Interviewer: A lysine on one target helix meets both antibody chains at once. The target is a Methanobacterium SMODS-associated and fused to various effectors domain-containing protein: MITLVTNIENSHFEEALTKTKAQKVVFVYEYLDDKDKFKTLFSDLDLPGDHELEYHHQSPDDLKIASEQLKKILSITFNESSDIYFALKPGALGLHILEAAKEFDIKSIKRIYVIQGDKLDDFKACVW

The starting antibody Fv is: VH: QVQLVQSGAEVKKPGASVKVSCKASGYTFTLSGISWVRQAPGQGLEWMGWIYPSSGVTNYAQKLQGRVTMTTDTSTSTAYMELRSLRSDDTAVYYCAREPLTKDDIIQLWGRGTLVTVSS VL: DIQMTQSPSSVSASVGDRVTITCRASQGIGRFLAWYQQKPGKAPKLLIYAASKLQSGVPSRFSGSGSGTDFTLTISSLQPEDFATYYCQQNLSDPWTFGGGTKVEIK

Backbone model:
Amino acid sequence: MITLVTNIENSHFEEALTKTKAQKVVFVYEYLDDKDKFKTLFSDLDLPGDHELEYHHQSPDDLKIASEQLKKILSITFNESSDIYFALKPGALGLHILEAAKEFDIKSIKRIYVIQGDKLDDFKACVW
Amino acid sequence: QVQLVQSGAEVKKPGASVKVSCKASGYTFTLSGISWVRQAPGQGLEWMGWIYPSSGVTNYAQKLQGRVTMTTDTSTSTAYMELRSLRSDDTAVYYCAREPLTKDDIIQLWGRGTLVTVSS
Amino acid sequence: DIQMTQSPSSVSASVGDRVTITCRASQGIGRFLAWYQQKPGKAPKLLIYAASKLQSGVPSRFSGSGSGTDFTLTISSLQPEDFATYYCQQNLSDPWTFGGGTKVEIK
């Protein structure tokens, strides 16, 4: 299963989904407004096909709990997926997601995309 | 086994408050959301709100805003719902329900319910 | 708020019948829709999520379809244990709202 792990709730999400052909999207957010924006965006896209969506709230106020939650989420994701992509906004949550991901099998990570300015850049997770 | 065990039935007078408990077991309490849903006798289901135990963040149905408080105690893996200023139309079965770790906003596991009767 | 309108309010059917229940949202909700089964005196049980995906352990005679505003739950061959009340629920936006329910009764 191809999985996209993302915190992007804007038009770059559609670009990320198109580039990865992910069947499953794991959306990670700190604030309710970001979840609401993402759900509205996804609903408005009215995409053909059958995508699986998951939403994971990460506490912005307790870094220990947030780190533990990220590792649990990623453990499930890595066990369920053959190919994993990341598409991330710049900022602390994206960095925490990548830091937690270091614990797992890097061969499963195919690409990391990061928003830079007005475009979604391939960060290149280095071919392993 | 993953379980949600709710407190027992209660009878209250109008104007009183009720606090229903929901003890979780068999999973990591802080990694799932808890929703509260009620059902008046012979009626459909009404969503009341949710709480994320990890952060204490809540969102309440606007109809209940100001009368409801949802809390958790992570040391006992217990969620609480308090409804204040009770009226006869608050008579219902009150359910707690778990959102799974990987599928927020989907209610997969329900408690058995707690009957709250508000009688004059 | 997004209103969910379920029909019919009840259906009388025999074991082996095909039963179809519909649910209409007051605005587009994509595929953010779930179906629940509730038996008397029991908590609801999740059957279908994301409009069409079967929850683990749910028999394959249950299926869901639809997107946007119009959704359908189908029981392909009704079994004795399927006599219950069925609810749809949108989870696009808070407050989450349920349909009024459809009671499936023995004919």

What holds that lysine?

Designer: Target K39 forms a salt bridge with HC D105 and hydrogen bonds with the backbones of LC N91 and L92. HC and LC are the antibody's heavy and light chains, each numbered sequentially. All structures and binding effects here are computed predictions, not laboratory measurements.

Interviewer: Round one mutates LC G to A at position 30 and L to T at position 92.

Designer: G30's backbone hydrogen-bonds to target S43, and L92 lies against target K39. The pair badly underperforms the start in silico, with no reliable placement. Crowding at 30 or reduced packing at 92 could be responsible.

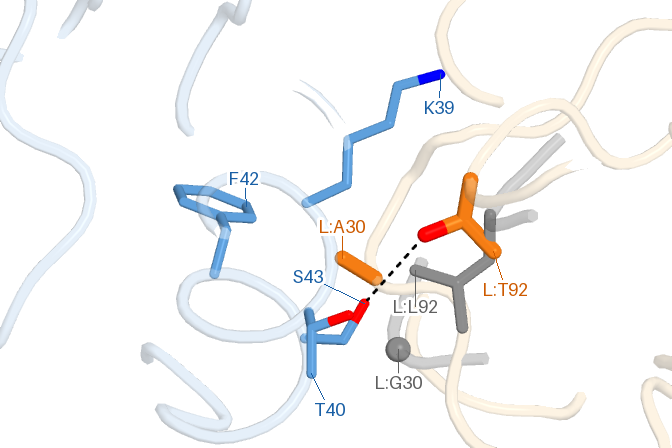
LC L92T and G30A near target K39 and S43, with old side chains gray, new ones orange and target residues blue. Dashes in these pictures mark polar contacts in a single prediction; only those that persist from model to model count as bonds in the text.

Interviewer: What about HC D to N at position 104, with LC F to L at position 32?

Designer: D104 hydrogen-bonds to target Y29; F32 touches target K39, F42, S43 and L53. Predicted binding drops sharply, and the pose is uncertain. The lost charge or ring may matter.

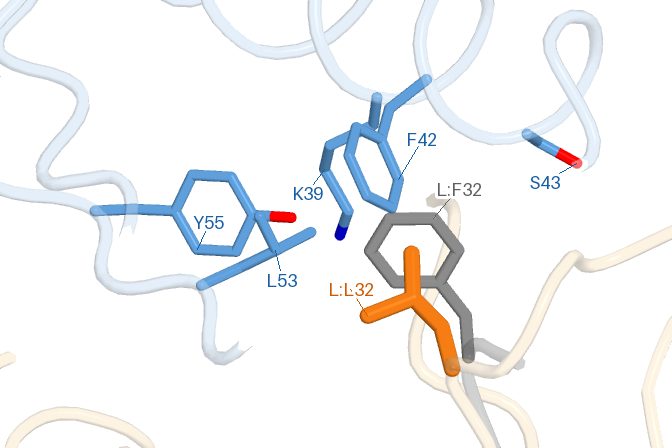
LC F32L overlaid on the earlier pose, near target K39, F42 and L53.

Interviewer: And HC Y to M at position 52, with LC R to N at position 31?

Designer: Y52 hydrogen-bonds to target Y29, and R31 to target G49's backbone. This greatly underperforms in silico. No dependable structure emerges to explain why.

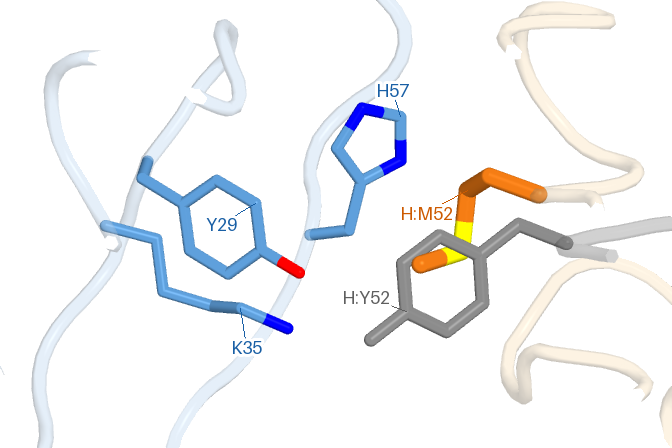
HC Y52M near target Y29 and H57.

Interviewer: Next come HC S to L at position 55, HC D to K at position 105 and LC G to N at position 30.

Designer: S55 grazes target H57 and S59, D105 pairs with target K35 and K39, and G30 bonds to target S43. These mutations are predicted to diminish binding severely, so the start stays. Placement is unresolved, but a lysine facing two lysines plausibly repels them.

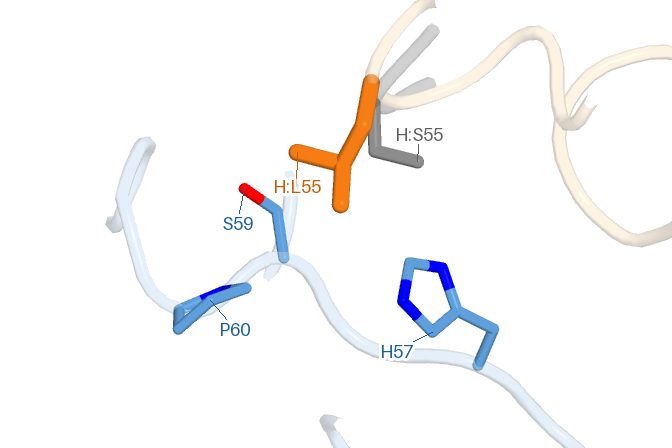
HC S55L near target H57 and S59.

Interviewer: How about HC V to A at position 57, with LC L to F at position 92?

Designer: V57 rests on target L32, and L92 on target K39. This outperforms the start in silico and becomes the best design so far. A57 has no stable contact, while F92 covers target K39 and T40, and HC S55 reaches target S59. The broader ring may suit that helix, though neither mutation is isolated.

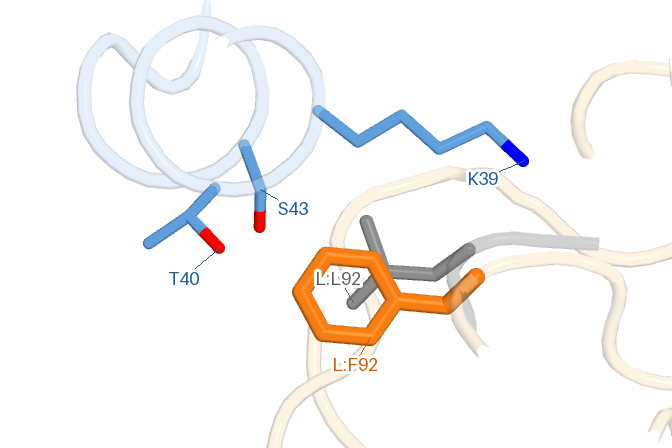
LC L92F near target K39 and T40.

Interviewer: From there, HC K to Y at position 103 and LC F to W at position 32?

Designer: K103 forms a salt bridge with target E52; F32 touches target K39, L53 and Y55. Modelled binding falls steeply, leaving no trustworthy pose. Tryptophan may be too bulky here.

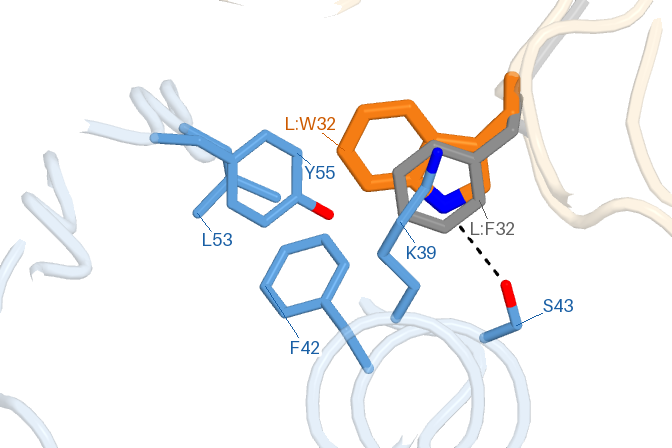
LC F32W near target K39, L53 and Y55.

Interviewer: What of HC T to V at position 102, with LC F to W at position 92?

Designer: T102 hydrogen-bonds to target E54; F92 covers target K39 and T40. The variant underperforms heavily in silico and cannot be placed reliably. Valine's missing hydroxyl or tryptophan's bulk might explain it.

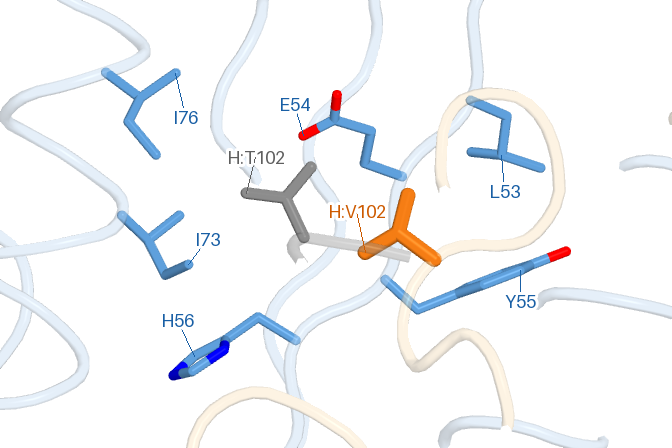
HC T102V overlaid on the earlier pose, near target E54 and I76.

Interviewer: Then HC A to I at position 57, LC F to L at position 32 and LC F to S at position 92?

Designer: A57 has no regular partner, while both phenylalanines flank target K39. Expected binding is far weaker, with contacts unresolved. Removing both rings probably strips packing from the lysine's hydrocarbon stem.

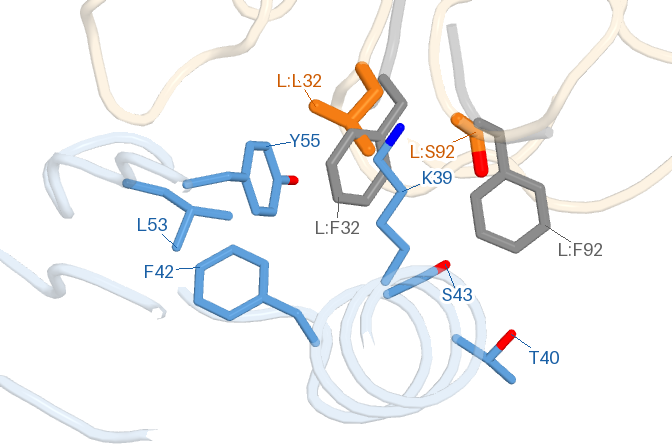
LC F32L and F92S overlaid on the earlier pose, near target K39, T40 and L53.

Interviewer: And HC D to I at position 104, with D to Q at position 105?

Designer: D104 bonds to target Y29 and H57's backbone; D105 pairs with target K35 and K39. This is predicted to diminish binding greatly. No clear pose forms, perhaps because glutamine cannot keep those salt bridges.

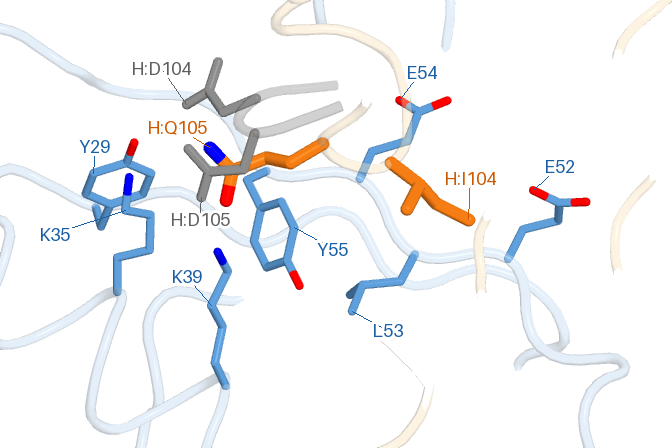
HC D104I and D105Q overlaid on the earlier pose, near target Y29, K35 and K39.

Interviewer: What about HC D to A at position 104, with LC N to L at position 91?

Designer: Besides those bonds, D104 leans on target Y55; N91's backbone bonds to target K39. The pair falls far behind in silico, without a credible pose. Losing aspartate's polar contacts is one possible cause.

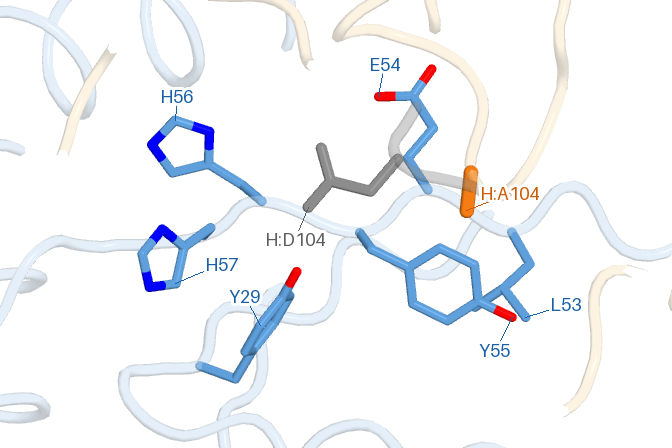
HC D104A overlaid on the earlier pose, near target Y29, Y55 and H57.

Interviewer: Now HC S to M at position 54, HC T to Y at position 102 and LC F to R at position 32.

Designer: S54 skims target H57 and I65, T102 bonds to target E54, and F32 meets target K39, L53 and Y55. Predicted binding plunges, so the round-five design stays. The geometry is uncertain, but arginine beside target K39 could be repelled, and tyrosine could crowd the loop.

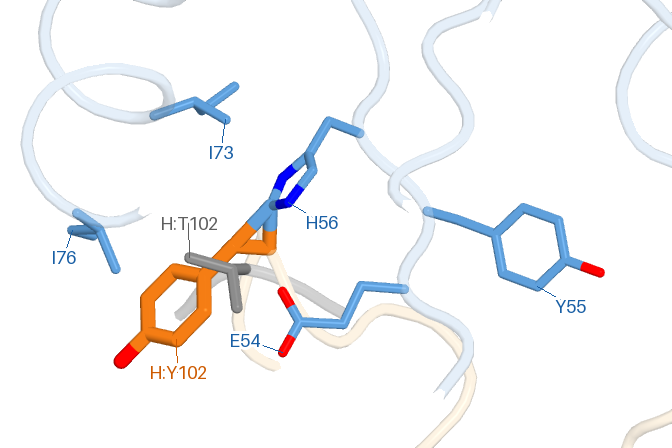
HC T102Y near target E54, H56 and I76.

Interviewer: How do HC P to K at position 100, HC K to G at position 103 and LC S to K at position 93 fare?

Designer: Only K103 has steady contacts, with target E52 and E54. The combination is predicted to boost binding and is carried forward. G103 hydrogen-bonds backbone to backbone with target L53, and HC T30 bonds to target K72; neither new lysine finds a lasting partner. Glycine's flexibility may let the loop meet the target strand.

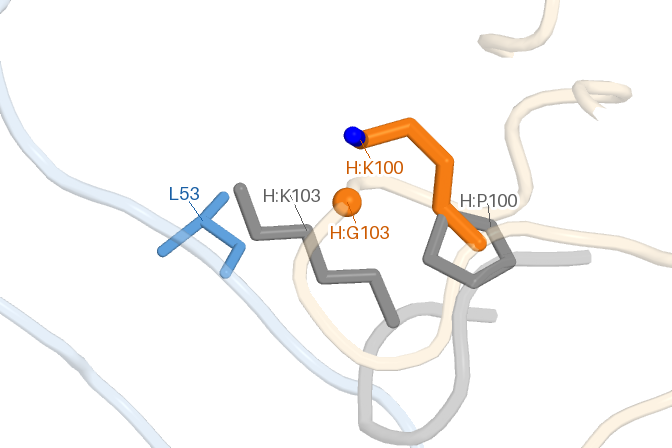
HC K103G and P100K with target L53, the old binder overlaid on the new pose.

Interviewer: Next, HC S to D at position 55 and LC F to P at position 92?

Designer: S55 bonds to target H57; F92 covers target K39 and T40. This underperforms the best design so far by a wide margin in silico. Placement is unreliable; proline may distort the loop while sacrificing aromatic packing.

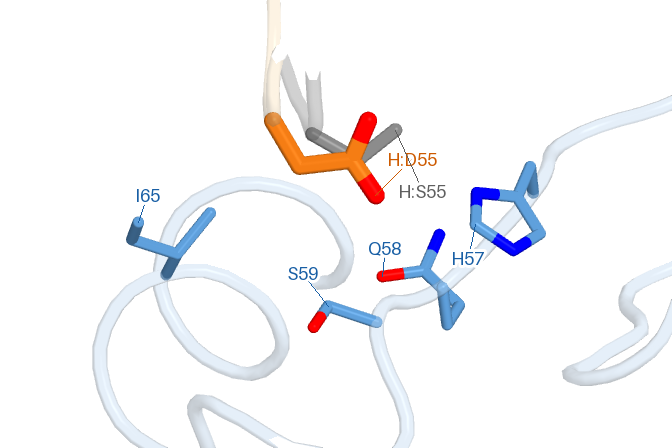
HC S55D overlaid on the earlier pose, near target H57 and S59.

Interviewer: And HC T to S at position 102, with I to T at position 106?

Designer: T102 now only brushes target K24, E52, L53 and E54, and I106 has no stable contact. Computed binding improves, and both mutations stay. S102 remains peripheral, but HC D104 gains a backbone-to-backbone bond with target L53, while HC T30 loses its bond to target K72. Smaller side chains may help the loop settle, though their own contacts don't explain the gain.

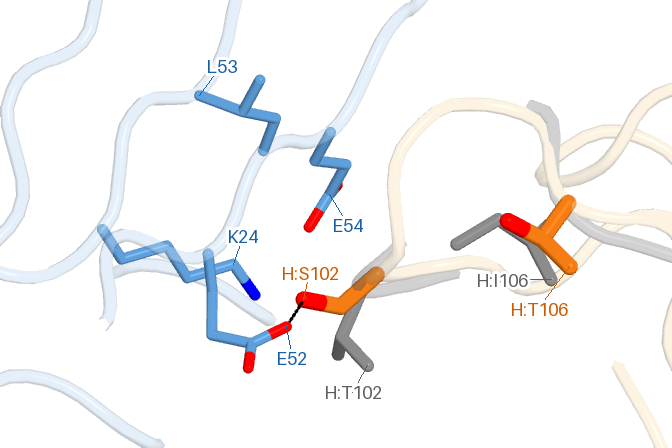
HC T102S and I106T with target K24, E52 and L53.

Interviewer: What about HC Y to P at position 52, with S to T at position 55?

Designer: Y52 now bonds to target H56 and Q69, and S55 to target H57. The pair outperforms the best design so far in silico and is kept. P52 rests against target H57; T55 retains the hydrogen bond and touches target Q58. HC S54 and LC R31 gain bonds to the backbones of target H57 and H51 respectively, though some LC contacts disappear. The reshaped HC loop may fit the strand more closely.

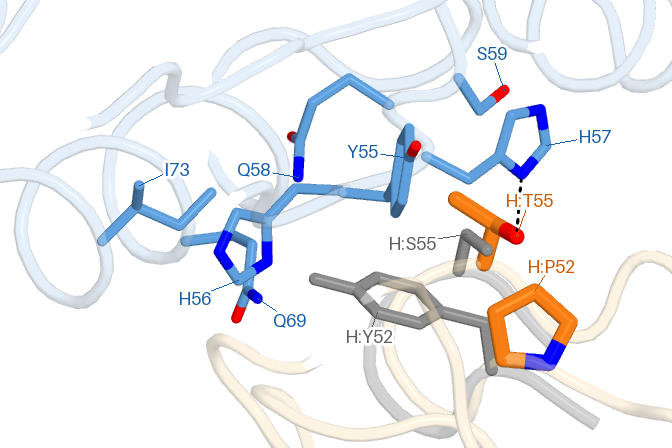
HC Y52P and S55T near target H56, H57 and Q58.

Interviewer: Which design is best overall?

Designer: That one, which far outperforms the start in silico and has a confidently predicted interface: VH: QVQLVQSGAEVKKPGASVKVSCKASGYTFTLSGISWVRQAPGQGLEWMGWIPPSTGATNYAQKLQGRVTMTTDTSTSTAYMELRSLRSDDTAVYYCAREKLSGDDTIQLWGRGTLVTVSS VL: DIQMTQSPSSVSASVGDRVTITCRASQGIGRFLAWYQQKPGKAPKLLIYAASKLQSGVPSRFSGSGSGTDFTLTISSLQPEDFATYYCQQNFKDPWTFGGGTKVEIK

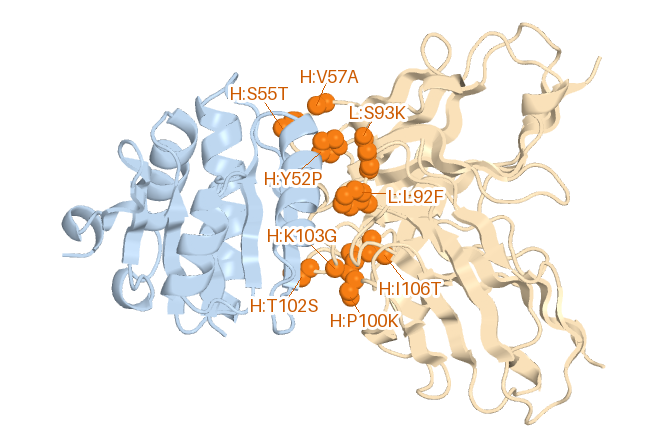
The final complex, target pale blue and binder pale orange, with side chains that differ from the start as orange spheres.

Interviewer: So what does this target want?

Designer: Mutations always come in groups here, so individual preferences are inferences. Around target K39, the predictions favor an acid at HC 105, also reaching target K35, and phenylalanines at LC 32 and 92. Along target L53, they favor backbone pairing through HC G103 and D104, beside a small hydroxyl residue at HC 102. At target H57, they favor compact HC P52 with hydrogen-bonding T55. They argue against removing the aspartates at HC 104 and 105, shrinking or enlarging either phenylalanine, and placing positive charge against the target's lysine pair.